Q: What is the target?

A: It is a reactive intermediate/imine deaminase from Actinomycetes, possibly just one domain of it. The site spans helices and neighbouring loops.

Q: Here is the target sequence: MSFTTITTRSAPSPAGAYSQGRRIGPFLQICGQIATDPATGAPLEADAAGQTRRVLEQLEAILGADGAGWDDVLMVRVYLASDDDFDAMDAAYRSVLAEPFPPRTTVTAGLAPGALIEVDALAVHT

And here is the starting 79-residue minibinder: MKIKVEYKNFIIFINLIFDENGELRRASAFIRDIRDEDPDAIMVIYVYENGKLELDQSEDVDPEVIEFVKRQIEEVLAQ

In silico complex, binder last:
């Protein structure tokens, strides 16, 4: 099997040495996404709920570029700048995804300036 | 659930997300113009609320295509 690079204009262009997504066989890994203002390319000025919804839309775009959807997601990793934002993130997350939810790990981490949340995902084509 | 449809110069992939009760929660459509050299797609999001399918997010997409996709989703819901 060989790797396929996944690219879409509906999600932010990489800001460094990485791909938006990369697939081998049925496995699609999506890079960490932070909420980006589509008009300016800069970090989205929004609260945790707004940034969460934007990040999930960006992930959804990359999933769709490879013919995948939320039903194909095996694992979600959430990185919060502060644990204070967990409830707001979780509520927004529930507004985008539906049961049954994929496994998820949430941790706190140092994020790019202006980012309250970063999310990556692993999908498996079935 | 995934659907592929063709309409005019567009190839459209539709992903449907159902809740545990089998009711549609969300649909995303990825609309690609076959005339473009780049195989990229434009995303449109629909949500199902109060017994109606409503547009949640759309940019620069012909309203005729938005309505066509909506009808495709409604046909799936009607079986």
């Amino acid at each position: 099997m060989s790797f396929t690079t996944i690219t879409t204009r509906s999600a932010p262009s990489p800001a460094g040495a990485y791909s938006q997504g990369r697939r081998i066989g049925p496995f699609l890994q999506i890079c960490g996404q932070i909420a980006t203002d589509p008009a300016t390319g800069a970090p989205l000025e929004a609260d945790a709920a707004g940034q969460t919804r934007r990040v999930l839309e960006q992930l959804e775009a990359i999933l769709g570029a490879d013919g995948a959807g939320w039903d194909d997601v095996l694992m979600v990793r959430v990185y919060l700048a502060s644990d204070d934002d967990f409830d707001a993130m979780d509520a927004a997350y529930r507004s985008v995804l539906a049961e049954p939810f994929p496994p998820r790990t949430t941790v706190t981490a140092g994020l790019a300036p202006g980012a309250l949340i970063e999310v990556d995902a692993l999908a498996v084509h079935t | 659930m995934k659907i592929k449809v063709e309409y005019k110069n567009f190839i459209i992939f539709i992903n449907l997300i159902f809740d545990e009760n089998g009711e549609l929660r969300r649909a995303s459509a990825f609309i690609r113009d076959i005339r473009d050299e780049d195989p990229d797609a434009i995303m449109v999001i629909y949500v199902y609320e109060n017994g109606k399918l409503e547009l949640d997010q759309s940019e620069d997409v012909d309203p005729e295509v938005i309505e066509f996709v909506k009808r495709q989703i409604e046909e799936v819901l009607a079986q």

What evidence is there for comparing variants?

A: Structures and binding outcomes alike are predictions, with no affinity measurements behind them. Each variant builds on the best design so far, the incumbent, and is compared with it.

Q: What does lysine in place of the binder's Arg25 do?

A: Arg25, on strand 3, has no assignable contacts because the starting design lacks a reliable pose. Computed binding goes up, and the mutation stays. Lys25 hydrogen-bonds to the backbone of target Arg94 and Leu97 and rests against Ser95, so its amine probably suits this helix end.

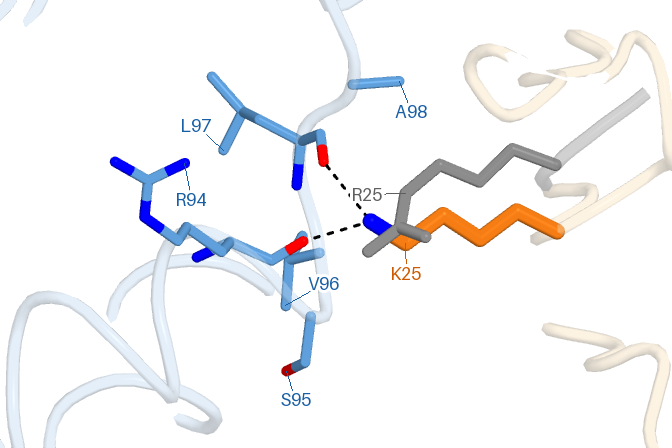
Lysine (orange) in place of Arg25 (gray), with target residues Arg94 through Ala98 in blue. These views use one predicted model apiece and draw its polar contacts as dashes; some don't hold up in repeat predictions, and the text doesn't count them.

Q: And asparagine in place of Ser28, with isoleucine in place of Asp38?

A: Ser28, on strand 3, hydrogen-bonds to target Glu60, and loop residue Asp38 forms a salt bridge with target Arg9. The variant ranks far lower and has no dependable pose. Disrupting either polar link could be responsible.

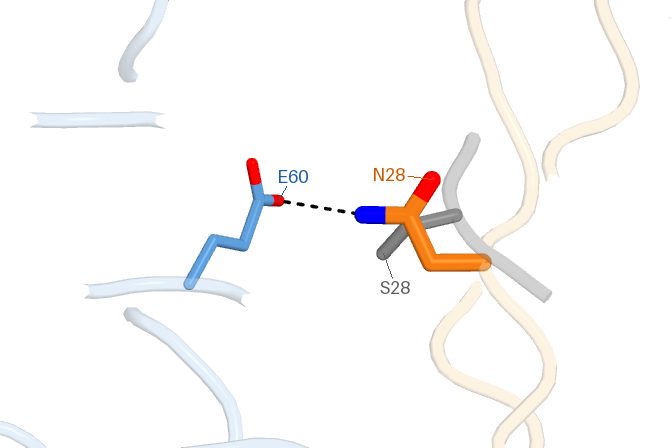
Asparagine in place of Ser28, with target Glu60.

Q: What about proline in place of Lys25 and tyrosine in place of Phe30?

A: Lys25 holds the target backbone, while Phe30, on the same strand, lies against target Gly64. Computed binding drops sharply, and placement becomes uncertain. Proline removes the amine and may distort the strand, though tyrosine could also contribute.

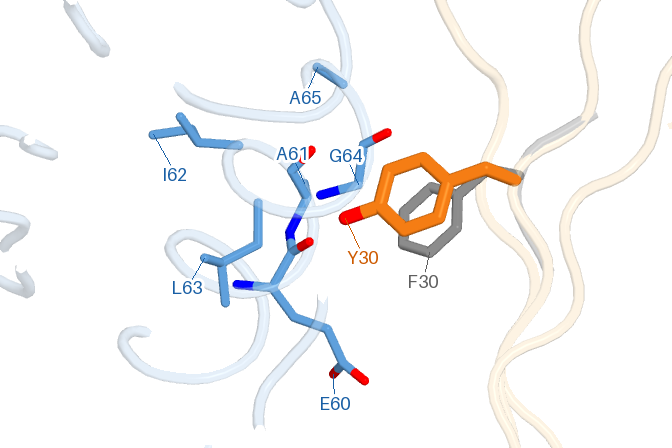
Tyrosine in place of Phe30, overlaid on the incumbent's pose, with target Glu60 through Ala65.

Q: Serine in place of Met43?

A: Met43, on strand 4, covers target Glu60 and Ala61. This ranks much lower, with no convincing docking. Serine is probably too small and polar to cover that helix surface.

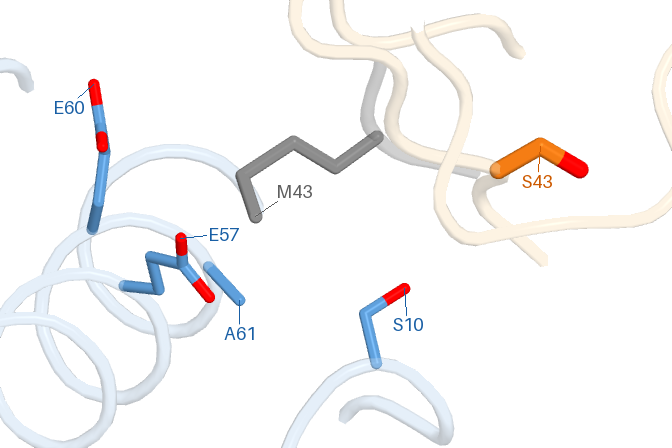
Serine in place of Met43, overlaid on the incumbent's pose, with target Ser10, Glu57, Glu60 and Ala61.

Q: How does histidine in place of Arg26 fare?

A: Arg26, on strand 3, salt-bridges target Glu60 and touches Val96. The mutation is predicted to diminish binding greatly, leaving no settled pose. Shorter and mostly neutral, histidine likely cannot replace that charge pair.

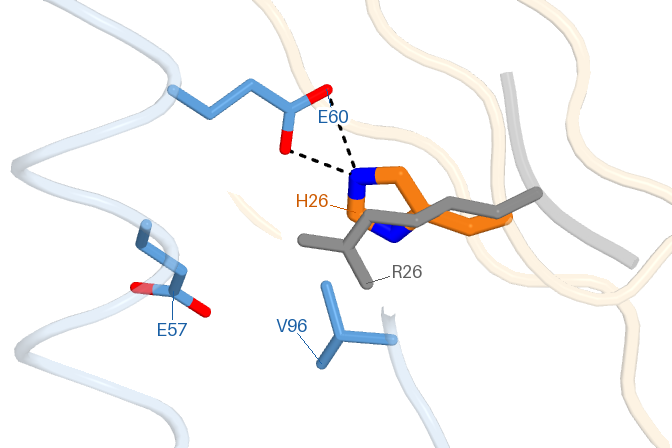
Histidine in place of Arg26, with target Glu57, Glu60 and Val96.

Q: Methionine in place of Phe30, asparagine in place of Asp40 and valine in place of Glu59?

A: Phe30 meets target Gly64. In the binder's loops, Asp40 hydrogen-bonds to target Thr8 and Arg9, also salt-bridging the latter, and Glu59 hydrogen-bonds to target Ser10. Computed binding falls steeply. No trustworthy pose remains, and the mutations' effects cannot be separated.

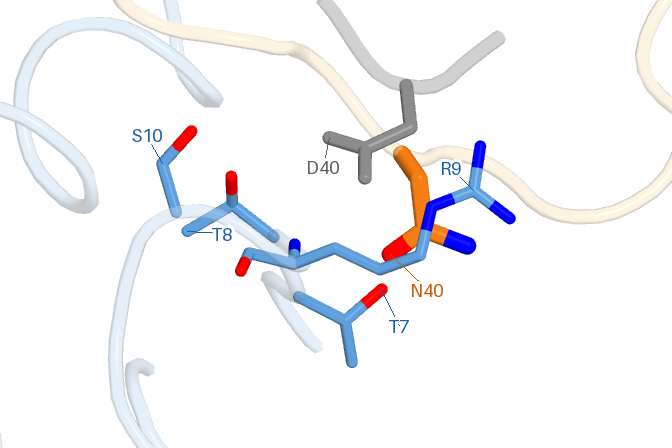
Asparagine in place of Asp40, with target Thr7 through Ser10.

Q: What of histidine in place of Phe30, with arginine in place of Gln57?

A: Phe30 still meets target Gly64, and Gln57, on strand 5, grazes target Arg54 and Glu57. The variant ranks higher and becomes the incumbent. His30 keeps the glycine contact, while Arg57 salt-bridges target Glu57. That bridge may outweigh repulsion from target Arg54 and the loss of the binder's Ser28 hydrogen bond and Asp38 salt bridge, but neither mutation is tested alone.

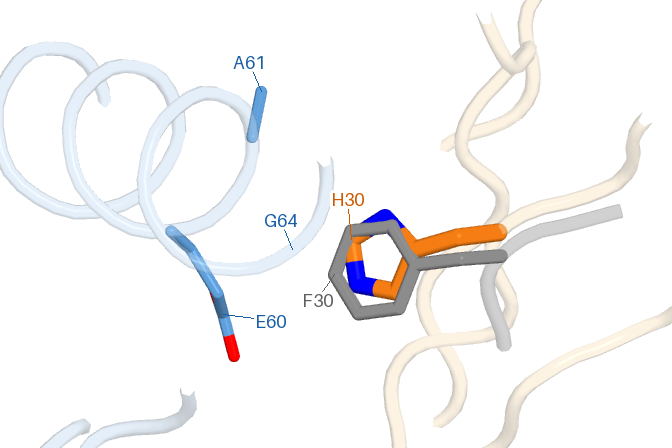
Histidine in place of Phe30, with target Glu60, Ala61 and Gly64.

Q: Glutamate in place of Met43, plus serine in place of Arg57?

A: Met43 covers target Glu60 and Ala61, and Arg57 pairs with target Glu57. Computed binding goes far down, without a credible pose. Adding an acid and removing a positive charge plausibly both suit this acidic helix poorly.

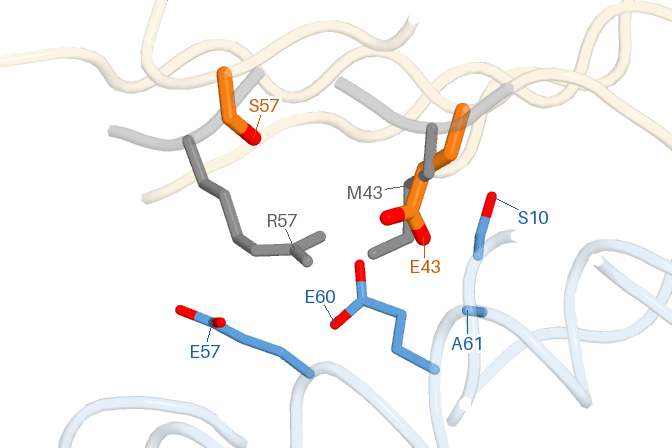
Glutamate in place of Met43 and serine in place of Arg57, with target Ser10, Glu57, Glu60 and Ala61.

Q: Methionine in place of Ile42?

A: Ile42, on strand 4, only brushes target Arg9 and Ser10. The ranking is essentially unchanged, so isoleucine stays. Methionine merely grazes target Ser10, suggesting that neither side chain adds much here.

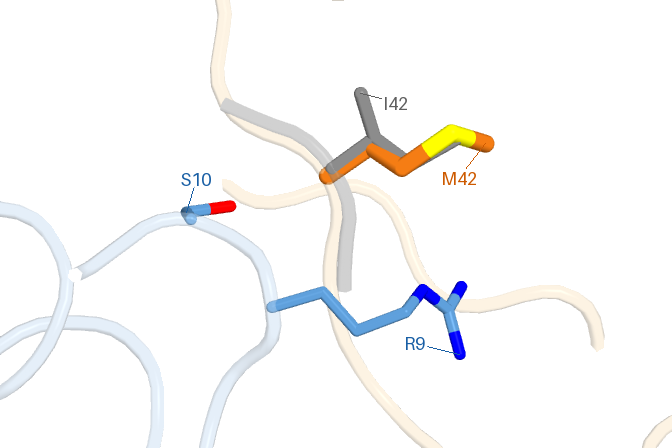
Methionine in place of Ile42, with target Arg9 and Ser10.

Q: What happens with valine in place of Asp40?

A: Asp40 hydrogen-bonds to target Thr8 and the Arg9 backbone. Valine is predicted to boost binding and is kept. It nestles against target Thr7, Thr8 and Arg9, while binder Phe13 gains contact with target Gly64, Gly67 and Ala68. The added packing seems to outweigh the lost hydrogen bonds, including one from binder Ala41 to target Ser10.

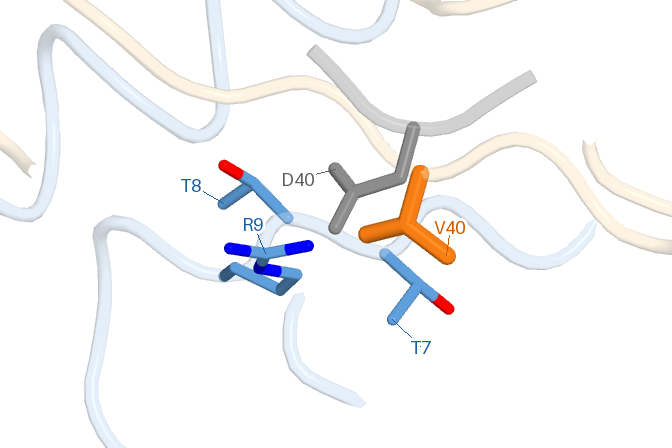
Valine in place of Asp40, with target Thr7, Thr8 and Arg9.

Q: Valine in place of Asn15, with lysine in place of Ala41?

A: Asn15, on strand 2, skims target Ala68 through Trp70. Ala41, on strand 4, hydrogen-bonds through its backbone to target Thr8 and Arg9 and touches Ala65. The pair ranks lower. Val15 remains peripheral, Lys41 keeps only the Thr8 bond, and binder Phe13 and Arg32 lose their links to target Ala68 and Ala65, respectively. Lysine may be too bulky, although valine could share the blame.

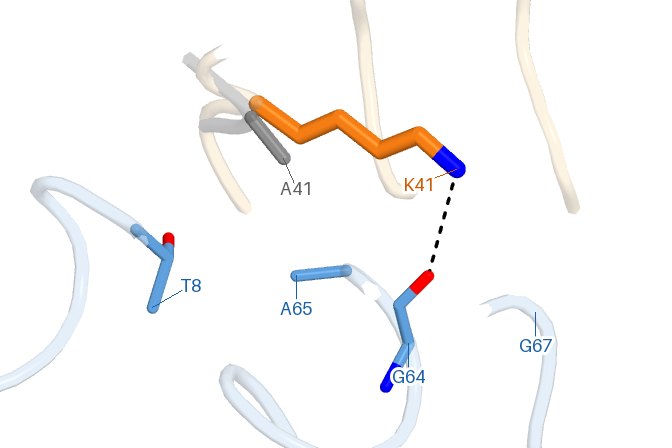
Lysine in place of Ala41, with target Thr8, Gly64, Ala65 and Gly67.

Q: Serine in place of Glu59?

A: Glu59 leans on target Ser10. Computed binding goes down heavily. Serine makes no lasting contact, and binder Phe13 loses its packing, hinting at a wider shift in how the binder sits.

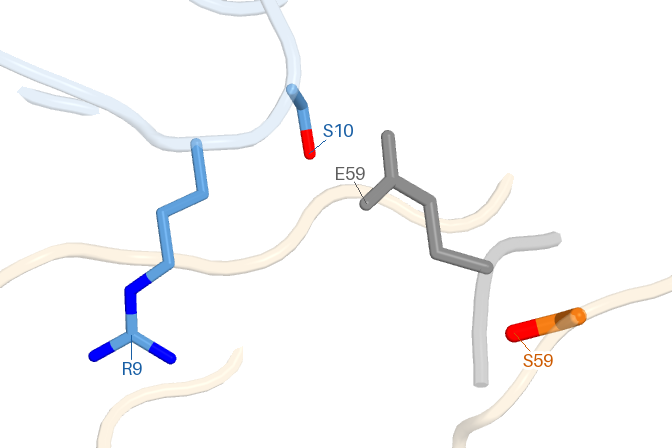
Serine in place of Glu59, with target Arg9 and Ser10.

Q: How about lysine in place of Arg32 and alanine in place of Asp56?

A: Arg32, on strand 3, hydrogen-bonds to the backbone of target Ala65, and Asp56, on strand 5, sits near target Glu57. This variant ranks higher, and both mutations carry forward. Lys32 preserves the bond, while Ala56 has no stable contact. Relief of repulsion between the acids is a plausible, unisolated cause.

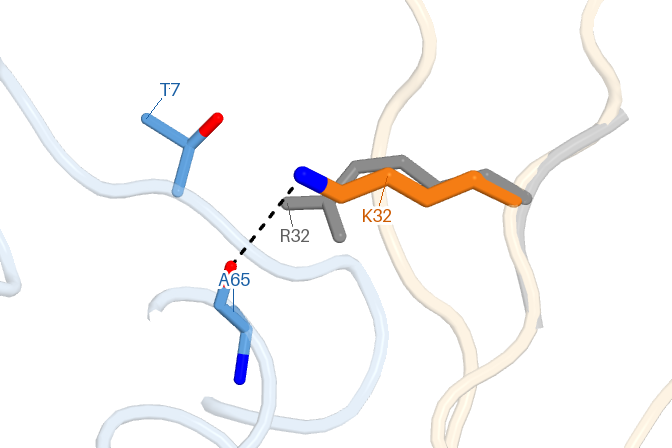
Lysine in place of Arg32, with target Thr7 and Ala65.

Q: Alanine in place of Ile11?

A: Ile11, on strand 2, has no persistent target contact. Computed binding rises, making this the incumbent. Alanine has none either, so the contacts do not explain the gain.

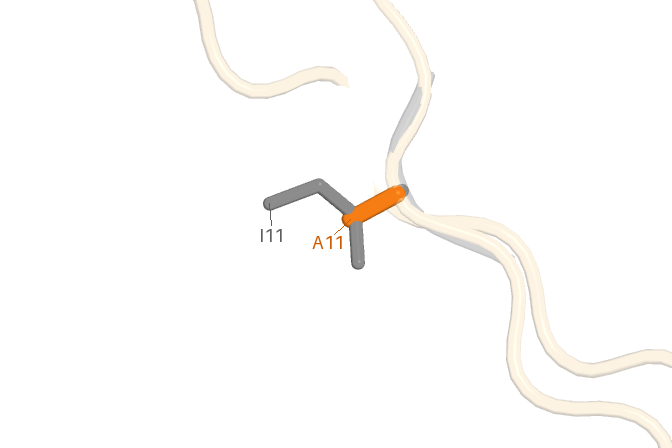
Alanine in place of Ile11, with no target residue near enough to draw.

Q: What does methionine in place of Ile42 do in this incumbent?

A: Ile42 now lightly touches target Thr8, Arg9 and Ser10. The variant ranks lower and is set aside. Met42 presses against target Arg9, and binder Glu59 gains a hydrogen bond and packing with target Ser10, which leaves the decline unexplained.

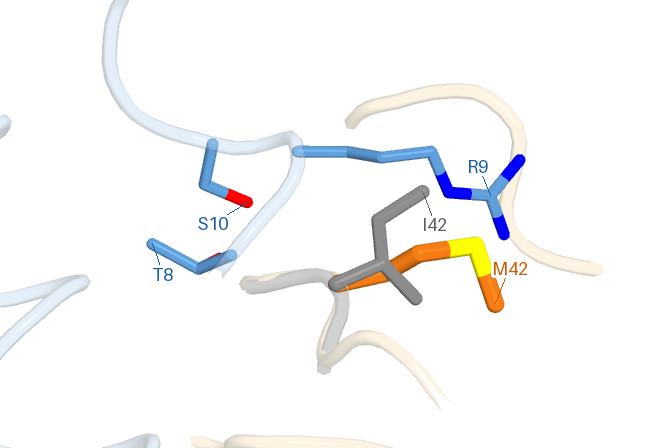
Methionine in place of Ile42, with target Thr8, Arg9 and Ser10.

Q: And leucine in place of Ile17, methionine in place of Ile42 and leucine in place of Ile45?

A: Ile17, on strand 2, touches target Trp70. On strand 4, Ile42 skims target Thr8 through Ser10, and Ile45 meets target Glu57. Together the mutations are predicted to boost binding, and all are kept. Leu17 reaches target Leu97 and Ala98 as well as Trp70, Met42 contacts target Arg9, and Leu45 keeps its partner. Binder Lys25 also gains target Val96. Since methionine alone brings no gain, Leu17's broader packing is a reasonable but unproven explanation.

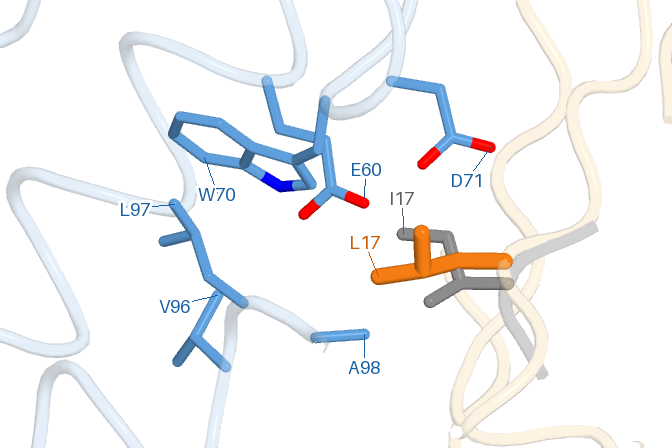
Leucine in place of Ile17, with target residues including Trp70, Leu97 and Ala98.

Q: Which design ranks highest overall?

A: That variant, which ranks far above the start and has a confidently predicted interface: MKIKVEYKNFAIFINLLFDENGELKRASAHIKDIRDEDPVAMMVLYVYENGKLELARSEDVDPEVIEFVKRQIEEVLAQ

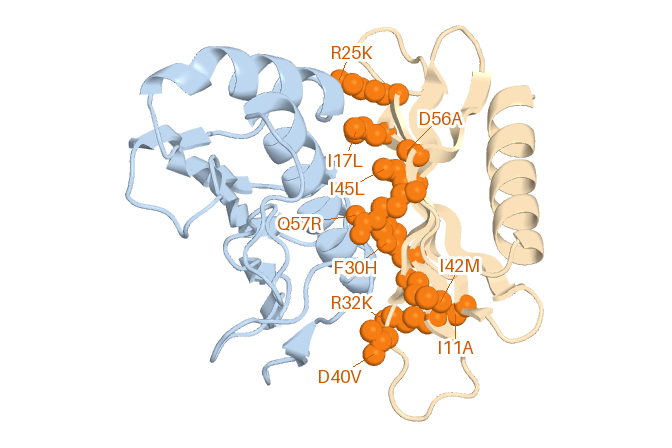
The final complex, with the target pale blue, the binder pale orange and side chains that differ from the start as orange spheres.

Q: What does this target want from a binder?

A: The predictions favor positive side chains facing its acids: binder Arg26 at target Glu60, Arg57 at target Glu57 and Lys2 at target Asp72. Lysines at binder positions 25 and 32 supply hydrogen bonds to the target backbone.

They also favor nonpolar packing from binder Met43, Phe13, Leu17 and Val40, with His30 and Leu45 against the helix and a small Ala41 whose backbone pairs with the target loop.

They disfavor histidine at binder position 26 and serine at 43 or 59, even though Glu59 is not among the final contacts. Less certainly, because these come from combined mutations, they argue against proline at 25, bulk at 41 and acids at 43 or 56, beside the target's own glutamates.